Biochemist: The target is a nonstructural protein from Microviridae sp.: MIFKIFSVYDQKAECYLPPFYLPNRNVAVRTFQDSVNNPSHAFNHHPGDYVLVELGEFDDNSASFDIYPALKSLGTAFEYITKEGQPHESQ

The starting binder is a nanobody: QVQLVESGGGLVQPGGRLRLSCAASGFKSRIFSMQWYRQSPGTERELVAAIRWASGSKDYGDSVKGRFTISRDNAKTTVYLEMNSLKPEDTATYYCSAQQGLKQYWGRGTQVTVSS

In silico complex, binder last:
């Protein structure tokens, strides 16, 4: 099976958080969005600092990694905040 | 503040050779990778070659494998593209690119023309 490799880039620290492996981009976006909308999570507290990125692919048959020549940004945490996860503010 | 400056483009006959250089400056933190892209009028920009900065691992577009070589000077933030066995189909504007964090930086490009 070919997994996609994801990470979160911390723009303030200028570093990539430990990577994680999921079957596809849609699962990664959903998982990231759940974390972003969790009030206890750092991604919720500082949504401008964290960006979901796709790094490459992992083949669990050969244990091969294929890292992309350039990282794919899938958006900042700020882009995934729902109305339920936002602090109080006038509309 | 970030600059990518390409050089080495020009006119060359089919079967010829060129070496492109890209000097990068102004980066404050670690670069993920540097790349060469090319684009002809009316087409999308395509990846030609890439080098991951930390590992040194390389990647090539299918149409240039075996003919082009990307390399780097670790002491200077500089990448090279050695182009051998050039074909008319290689005629394009060649762009140097670098990725730092999320940001993709682009040079102005250098023209390569392969013609008799």
């Amino acid at each position: 099976m070919i997994f996609k490799i994801f990470s979160v880039y911390d723009q303030k620290a200028e570093c990539y958080l430990p990577p994680f492996y999921l079957p596809n981009r849609n699962v990664a976006v959903r998982t990231f969005q759940d974390s972003v909308n969790n009030p206890s999570h750092a991604f919720n507290h500082h949504p401008g600092d964290y960006v979901l990125v796709e790094l490459g692919e992992f083949d669990d048959n050969s244990a091969s990694f294929d890292i992309y020549p350039a990282l794919k940004s899938l958006g900042t945490a700020f882009e995934y905040i729902t109305k339920e996860g936002q602090p109080h503010e006038s509309q | 503040q970030v600059q990518l400056v390409e050089s080495g483009g020009g006119l060359v006959q089919p079967g010829g050779r060129l070496r492109l250089s890209c000097a990068a400056s102004g980066f404050k933190s670690r670069i993920f990778s540097m790349q060469w892209y090319r684009q002809s009028p009316g087409t999308e920009r395509e990846l030609v070659a890439a080098i991951r900065w930390a590992s040194g691992s390389k990647d090539y577009g299918d149409s240039v494998k075996g003919r082009f070589t990307i390399s780097r000077d670790n002491a200077k933030t500089t990448v090279y593209l050695e182009m051998n066995s050039l074909k008319p189909e290689d005629t394009a504007t060649y762009y140097c690119s670098a990725q730092q964090g999320l940001k993709q930086y682009w040079g102005r490009g250098t023209q390569v023309t392969v013609s008799s």

Where do they meet?

Structural biologist: The target offers strand residues, including Tyr9, Glu14, Tyr16, Val51 and Ile67, and a loop running from Tyr68 to Leu71. All three CDRs of the nanobody reach that loop. Numbering is sequential along each chain, with no antibody scheme. Every structure and outcome here is computed, and none rests on a binding measurement.

Biochemist: With the start as our template, what do F32I and R52I do?

Structural biologist: The binder's Phe32 rests against target Ile67, Ala70 and Leu71, and its Arg52 against target Pro69. The mutant comes out behind in the prediction. It has no reliable placement, though the shorter isoleucines may fail to reach the loop.

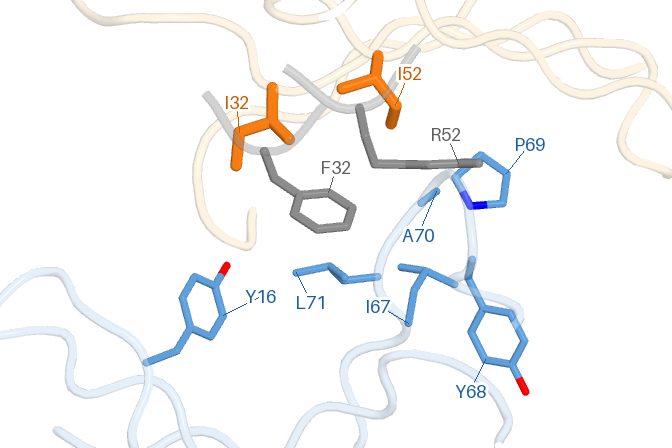
F32I and R52I near target Ile67 to Leu71, with old side chains gray, new ones orange and target residues blue. Each close-up shows one of several predicted models, with close polar atoms joined by dashes; the discussion ignores those that don't recur across predictions.

Biochemist: What about L102K?

Structural biologist: Leu102, in CDR3, touches target Tyr9, Gln11 and Val51. This mutation is predicted to weaken binding. The lysine's contacts are uncertain, but a charge probably suits this largely hydrophobic patch poorly.

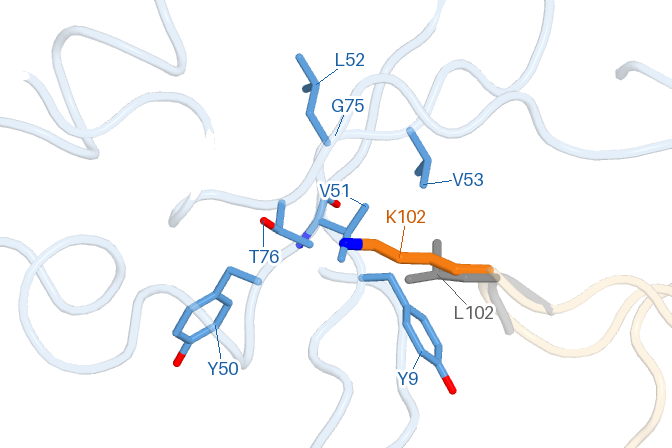
L102K overlaid on the template's pose, near target Tyr9, Val51 and Val53.

Biochemist: And F32E with A50W?

Structural biologist: The binder's Phe32 covers target Ile67, Ala70 and Leu71, while Ala50 in CDR2 meets target Pro69. The pair is inferior by the score. No dependable pose emerges; burying a carboxylate or crowding the proline could each be costly.

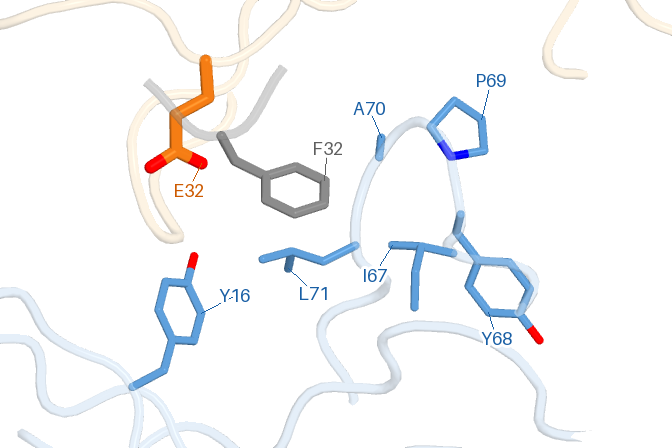
F32E beside target Ile67, Ala70 and Leu71.

Biochemist: How does G101F fare?

Structural biologist: Gly101, in CDR3, hydrogen-bonds through its backbone to target Tyr16. Phenylalanine there is predicted to destabilize the complex. The resulting geometry is unclear, but the loop may depend on glycine's small size or flexibility.

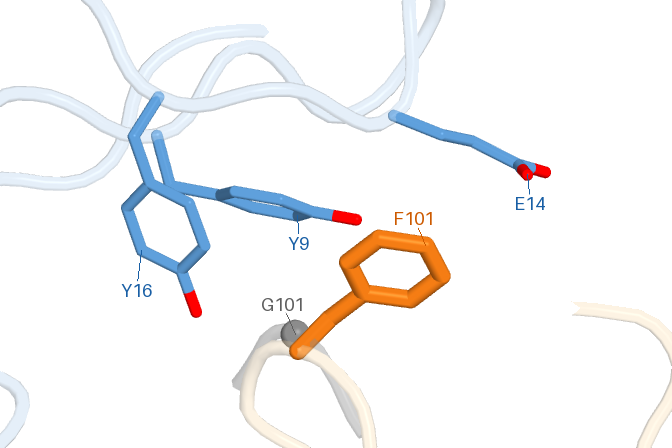
G101F near target Tyr9, Glu14 and Tyr16.

Biochemist: What about K28T with F32Y?

Structural biologist: In CDR1, Lys28 has no lasting contact, and Phe32 lies on target Ile67, Ala70 and Leu71. This mutant comes out ahead in the prediction and becomes the template. Its Tyr32 stays against target Leu71 and hydrogen-bonds to the backbone of target Tyr68. Adding a hydroxyl while keeping the ring plausibly helps, although the two mutations cannot be separated.

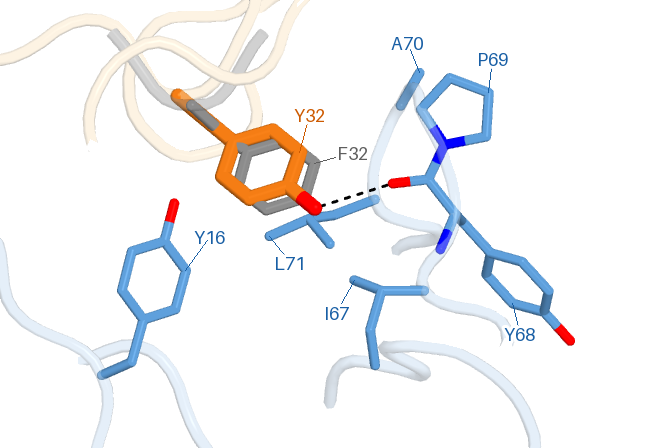
F32Y beside target Tyr68 and Leu71.

Biochemist: And Y32L with R52D?

Structural biologist: The binder's Tyr32 and Arg52 hydrogen-bond to the target backbone at Tyr68 and Ile67, respectively. By the score, the mutant is far inferior. It cannot be placed with confidence, but leucine lacks the hydroxyl and aspartate is a short acceptor, so both bonds probably go.

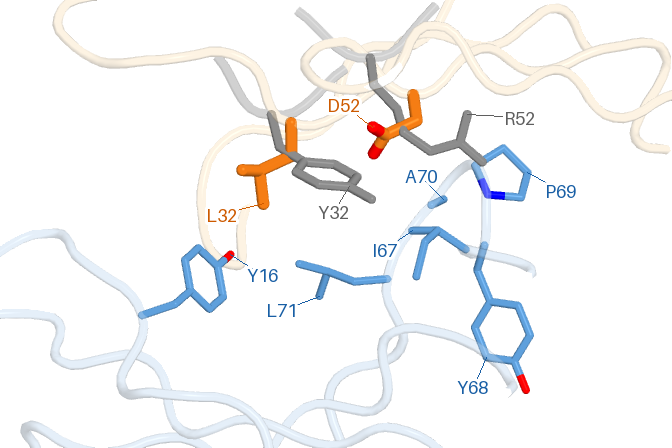
Y32L and R52D near target Ile67, Tyr68 and Leu71.

Biochemist: What do S29P and Y32E do?

Structural biologist: In CDR1, Ser29 grazes target Glu14, and Tyr32 engages target Tyr68 and Leu71. Together the mutations are predicted to weaken binding greatly. The pose is unresolved; proline might distort CDR1, and glutamate is an unlikely substitute for a ring against leucine.

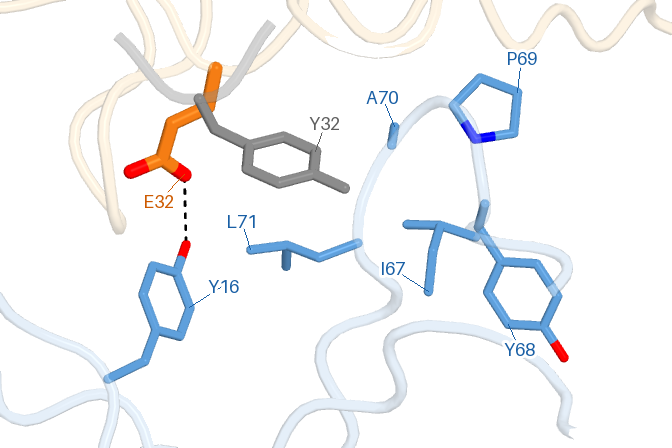
Y32E beside target Tyr68, Ala70 and Leu71.

Biochemist: How about G101W with Q104I?

Structural biologist: In CDR3, the Gly101 backbone bonds to target Tyr16, and Gln104 just brushes target Ala70. The prediction puts this mutant far behind, with no trustworthy pose. Bulk at position 101 may again be the trouble, though Q104I could contribute.

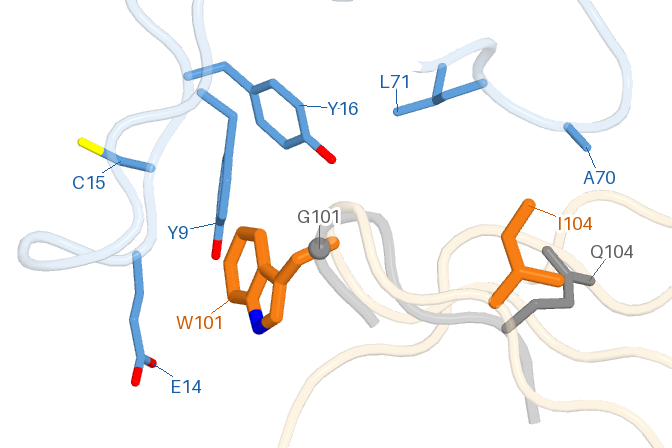
G101W and Q104I near target Tyr9, Tyr16 and Ala70.

Biochemist: And Y32S with A50S?

Structural biologist: The binder's Tyr32 spans target Tyr68 and Leu71, while its Ala50 lightly touches target Pro69. These mutations are predicted to destabilize the complex severely. New contacts cannot be assigned, but serine at 32 presumably holds its hydroxyl too far back and offers little packing surface.

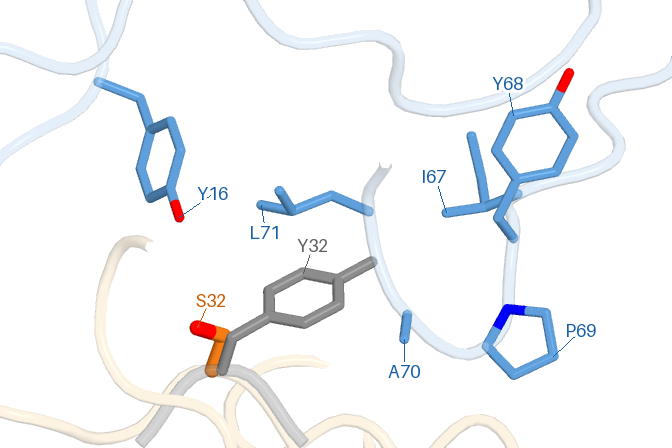
Y32S beside target Tyr68, Pro69 and Leu71.

Biochemist: What happens with A54S and L102A?

Structural biologist: Ala54, in CDR2, has no persistent contact; the binder's Leu102 now sits against target Tyr9, Val51, Val53 and Leu71. The mutant is superior by the score, and both mutations join the template. Its Ala102 still meets target Tyr9 and Val51, and its Gln35 gains contact with target Ala70, but its Tyr32 loses the bond to target Tyr68. A smaller residue may let CDR3 settle differently, but the contacts do not clearly explain the gain.

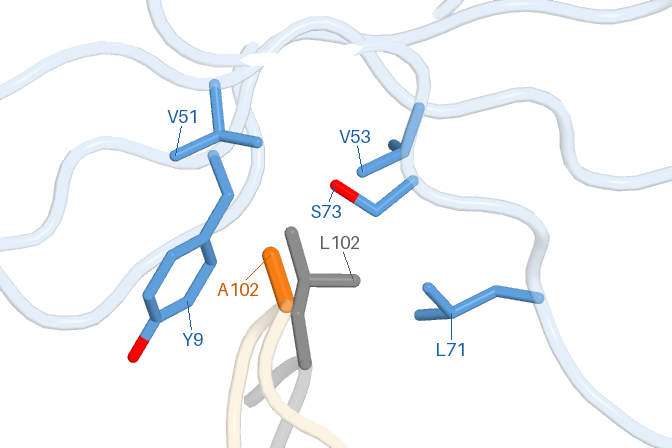
L102A among target Tyr9, Val51, Val53 and Leu71.

Biochemist: And S57K?

Structural biologist: Ser57, in CDR2, makes no consistent contact with the target. The mutation is predicted to strengthen binding and is carried forward. The lysine has no steady partner either. The binder's Tyr32 regains its bond to target Tyr68 as its Arg52 loses one there, and its Leu47 and Ala50 leave target Pro69. Any benefit seems indirect.

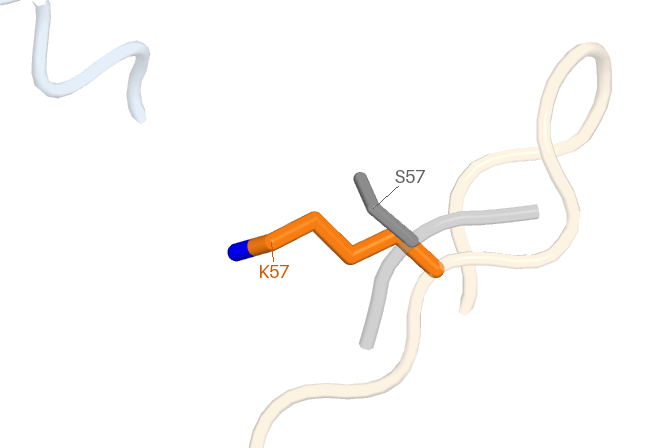
S57K, with no target residue close enough to draw.

Biochemist: What about R52K with A102Y?

Structural biologist: The binder's Arg52 bonds to the backbone of target Ile67, and its Ala102 touches target Tyr9 and Val51. This one comes out behind in the prediction. Lysine keeps the bond, and tyrosine keeps the packing while adding a hydrogen bond to target Gln11. The contacts leave the decline unexplained: a larger interface need not be favored.

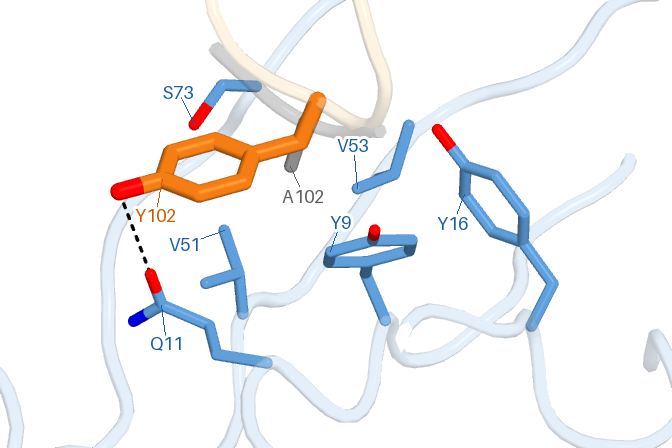
A102Y near target Tyr9, Gln11 and Val51.

Biochemist: How does S33I fare?

Structural biologist: Ser33, in CDR1, hydrogen-bonds to the backbone of target Pro69. Isoleucine is inferior by the score. It rests on that proline without the bond, and the binder's Tyr32 lets go of target Tyr68. The binder's Gln35 picks up a bond to the proline's backbone, but this and some added packing apparently do not compensate.

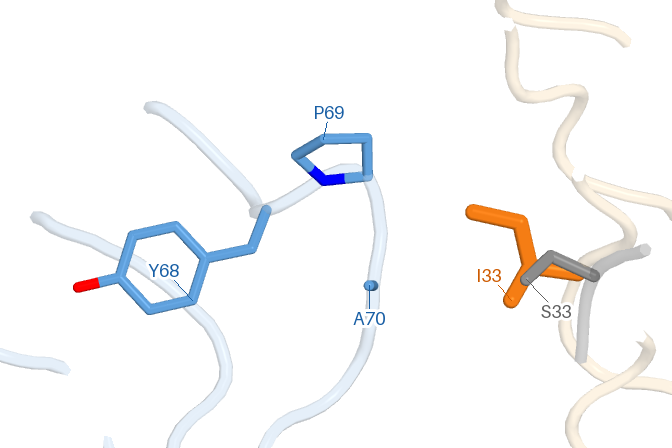
S33I beside target Tyr68, Pro69 and Ala70.

Biochemist: And Y32W with Q99A?

Structural biologist: The binder's Tyr32 bonds to target Tyr68, while Gln99 in CDR3 lies against target Leu71 and bonds to its backbone. The pair is predicted to weaken binding sharply. Tryptophan spreads over target Tyr16, Leu55, Ile67, Ala70 and Leu71, but alanine scarcely reaches that last residue. Both hydrogen bonds disappear, suggesting that broader hydrophobic contact cannot replace them.

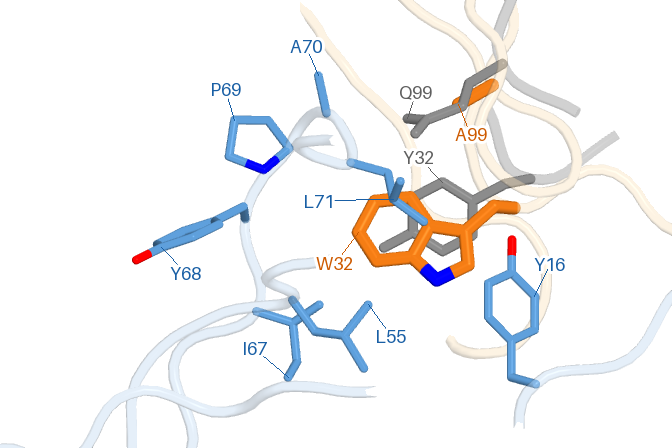
Y32W and Q99A near target Tyr16, Leu55 and Ile67 to Leu71.

Biochemist: What do R52K and D59E do?

Structural biologist: In CDR2, Arg52 bonds to the backbone of target Ile67, and Asp59 leans on target Pro69. The mutant falls behind in the prediction. Glutamate keeps the proline contact, while the binder's Lys52 only packs against target Ile67 and Pro69. Its Lys57 takes over the backbone bond and forms a salt bridge with target Asp66. Lysine may suit position 52 less well, but neither mutant carrying it isolates that effect.

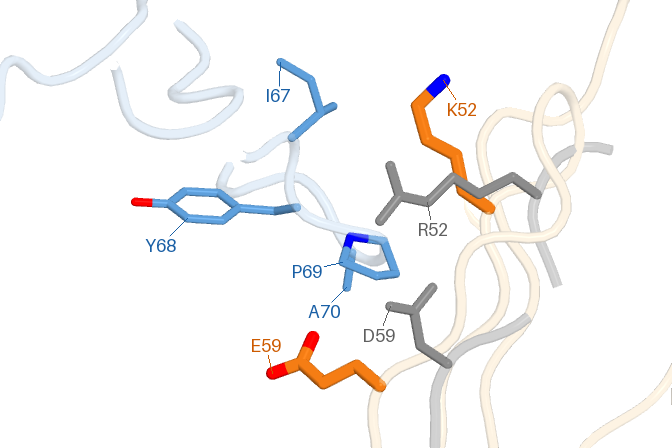
R52K and D59E beside target Ile67 and Pro69.

Biochemist: How about R52Y with Q99E?

Structural biologist: The binder's Arg52 and Gln99 hold the target backbone at Ile67 and Leu71, respectively. This mutant is far inferior by the score and finds no convincing pose. Glutamate lacks glutamine's hydrogen-bond donor, which could matter, although this pair alone cannot show which mutation is responsible.

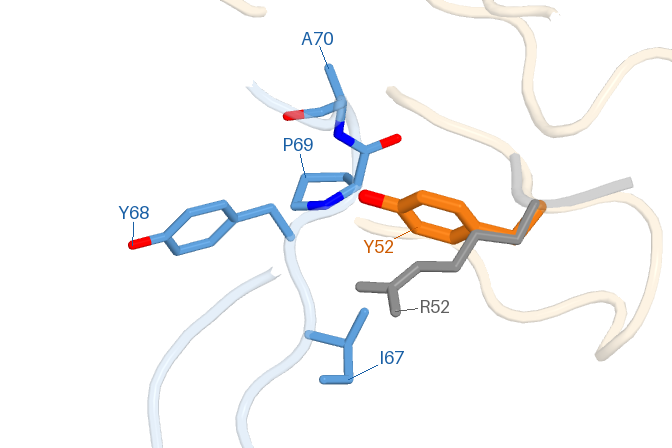
R52Y overlaid on the template's pose, near target Ile67 to Ala70.

Biochemist: And S29D with G101P?

Structural biologist: The binder's Ser29 skims target Glu14, and its Gly101 bonds to target Tyr16. The mutations are predicted to destabilize the complex. Aspartate bonds to target Tyr9 but sits near the like-charged Glu14. Proline meets target Tyr9 and bonds through its backbone to target Ser73, while the binder's Gln99 loses its bond to target Leu71. Repulsion or a shifted CDR3 could be responsible.

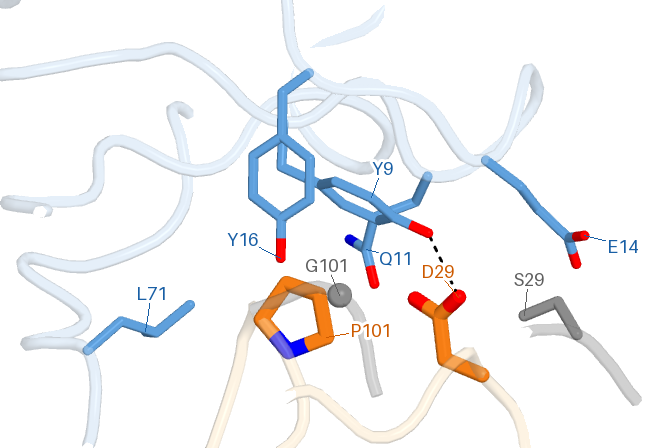
G101P and S29D near target Tyr9, Glu14 and Tyr16.

Biochemist: What does R52Y do alone?

Structural biologist: It replaces the arginine bonded to the backbone of target Ile67. The mutant is about level by the score, so the template stays. Tyrosine keeps that bond and lies against target Tyr68 and Pro69. This tolerance points to Q99E, alone or in combination, as the likely liability in the earlier pair.

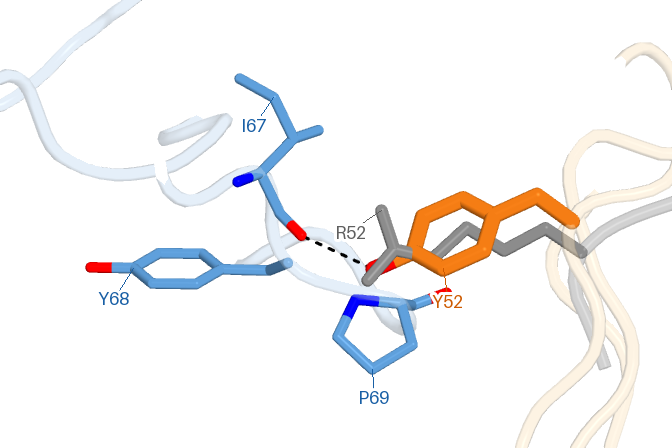
R52Y beside target Ile67, Tyr68 and Pro69.

Biochemist: Which design is best overall?

Structural biologist: The template carrying K28T, F32Y, A54S, S57K and L102A. It comes out far ahead of the start in the prediction, with moderate confidence in its interface: QVQLVESGGGLVQPGGRLRLSCAASGFTSRIYSMQWYRQSPGTERELVAAIRWSSGKKDYGDSVKGRFTISRDNAKTTVYLEMNSLKPEDTATYYCSAQQGAKQYWGRGTQVTVSS

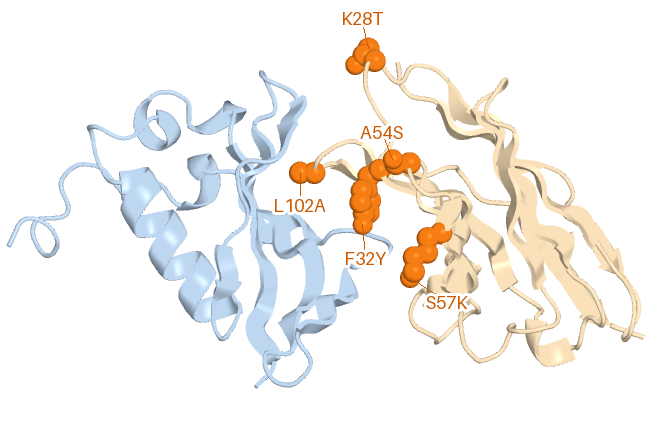
The final complex, with the target pale blue, the binder pale orange and side chains that differ from the start as orange spheres.

Biochemist: So what does this target want from a binder?

Structural biologist: The predictions favor hydrogen bonds to the target backbone from Ile67 to Leu71, supported by packing. On the binder, that means tyrosine at 32, serine at 33, glutamine at 99, and a long donor, arginine or tyrosine, at 52. The binder's Gln35 and Asp59 add contact with the same loop. In CDR3, they favor glycine at 101, facing target Tyr16, and a small nonpolar residue at 102, against target Tyr9 and Val51. Lysine at 57 is favored too, for unclear reasons.

They disfavor bulk at binder position 101, lysine at 102 and isoleucine at 33. On the less certain evidence of paired mutations, they also disfavor losing the ring at 32 or the amide at 99, even when hydrophobic contact grows elsewhere.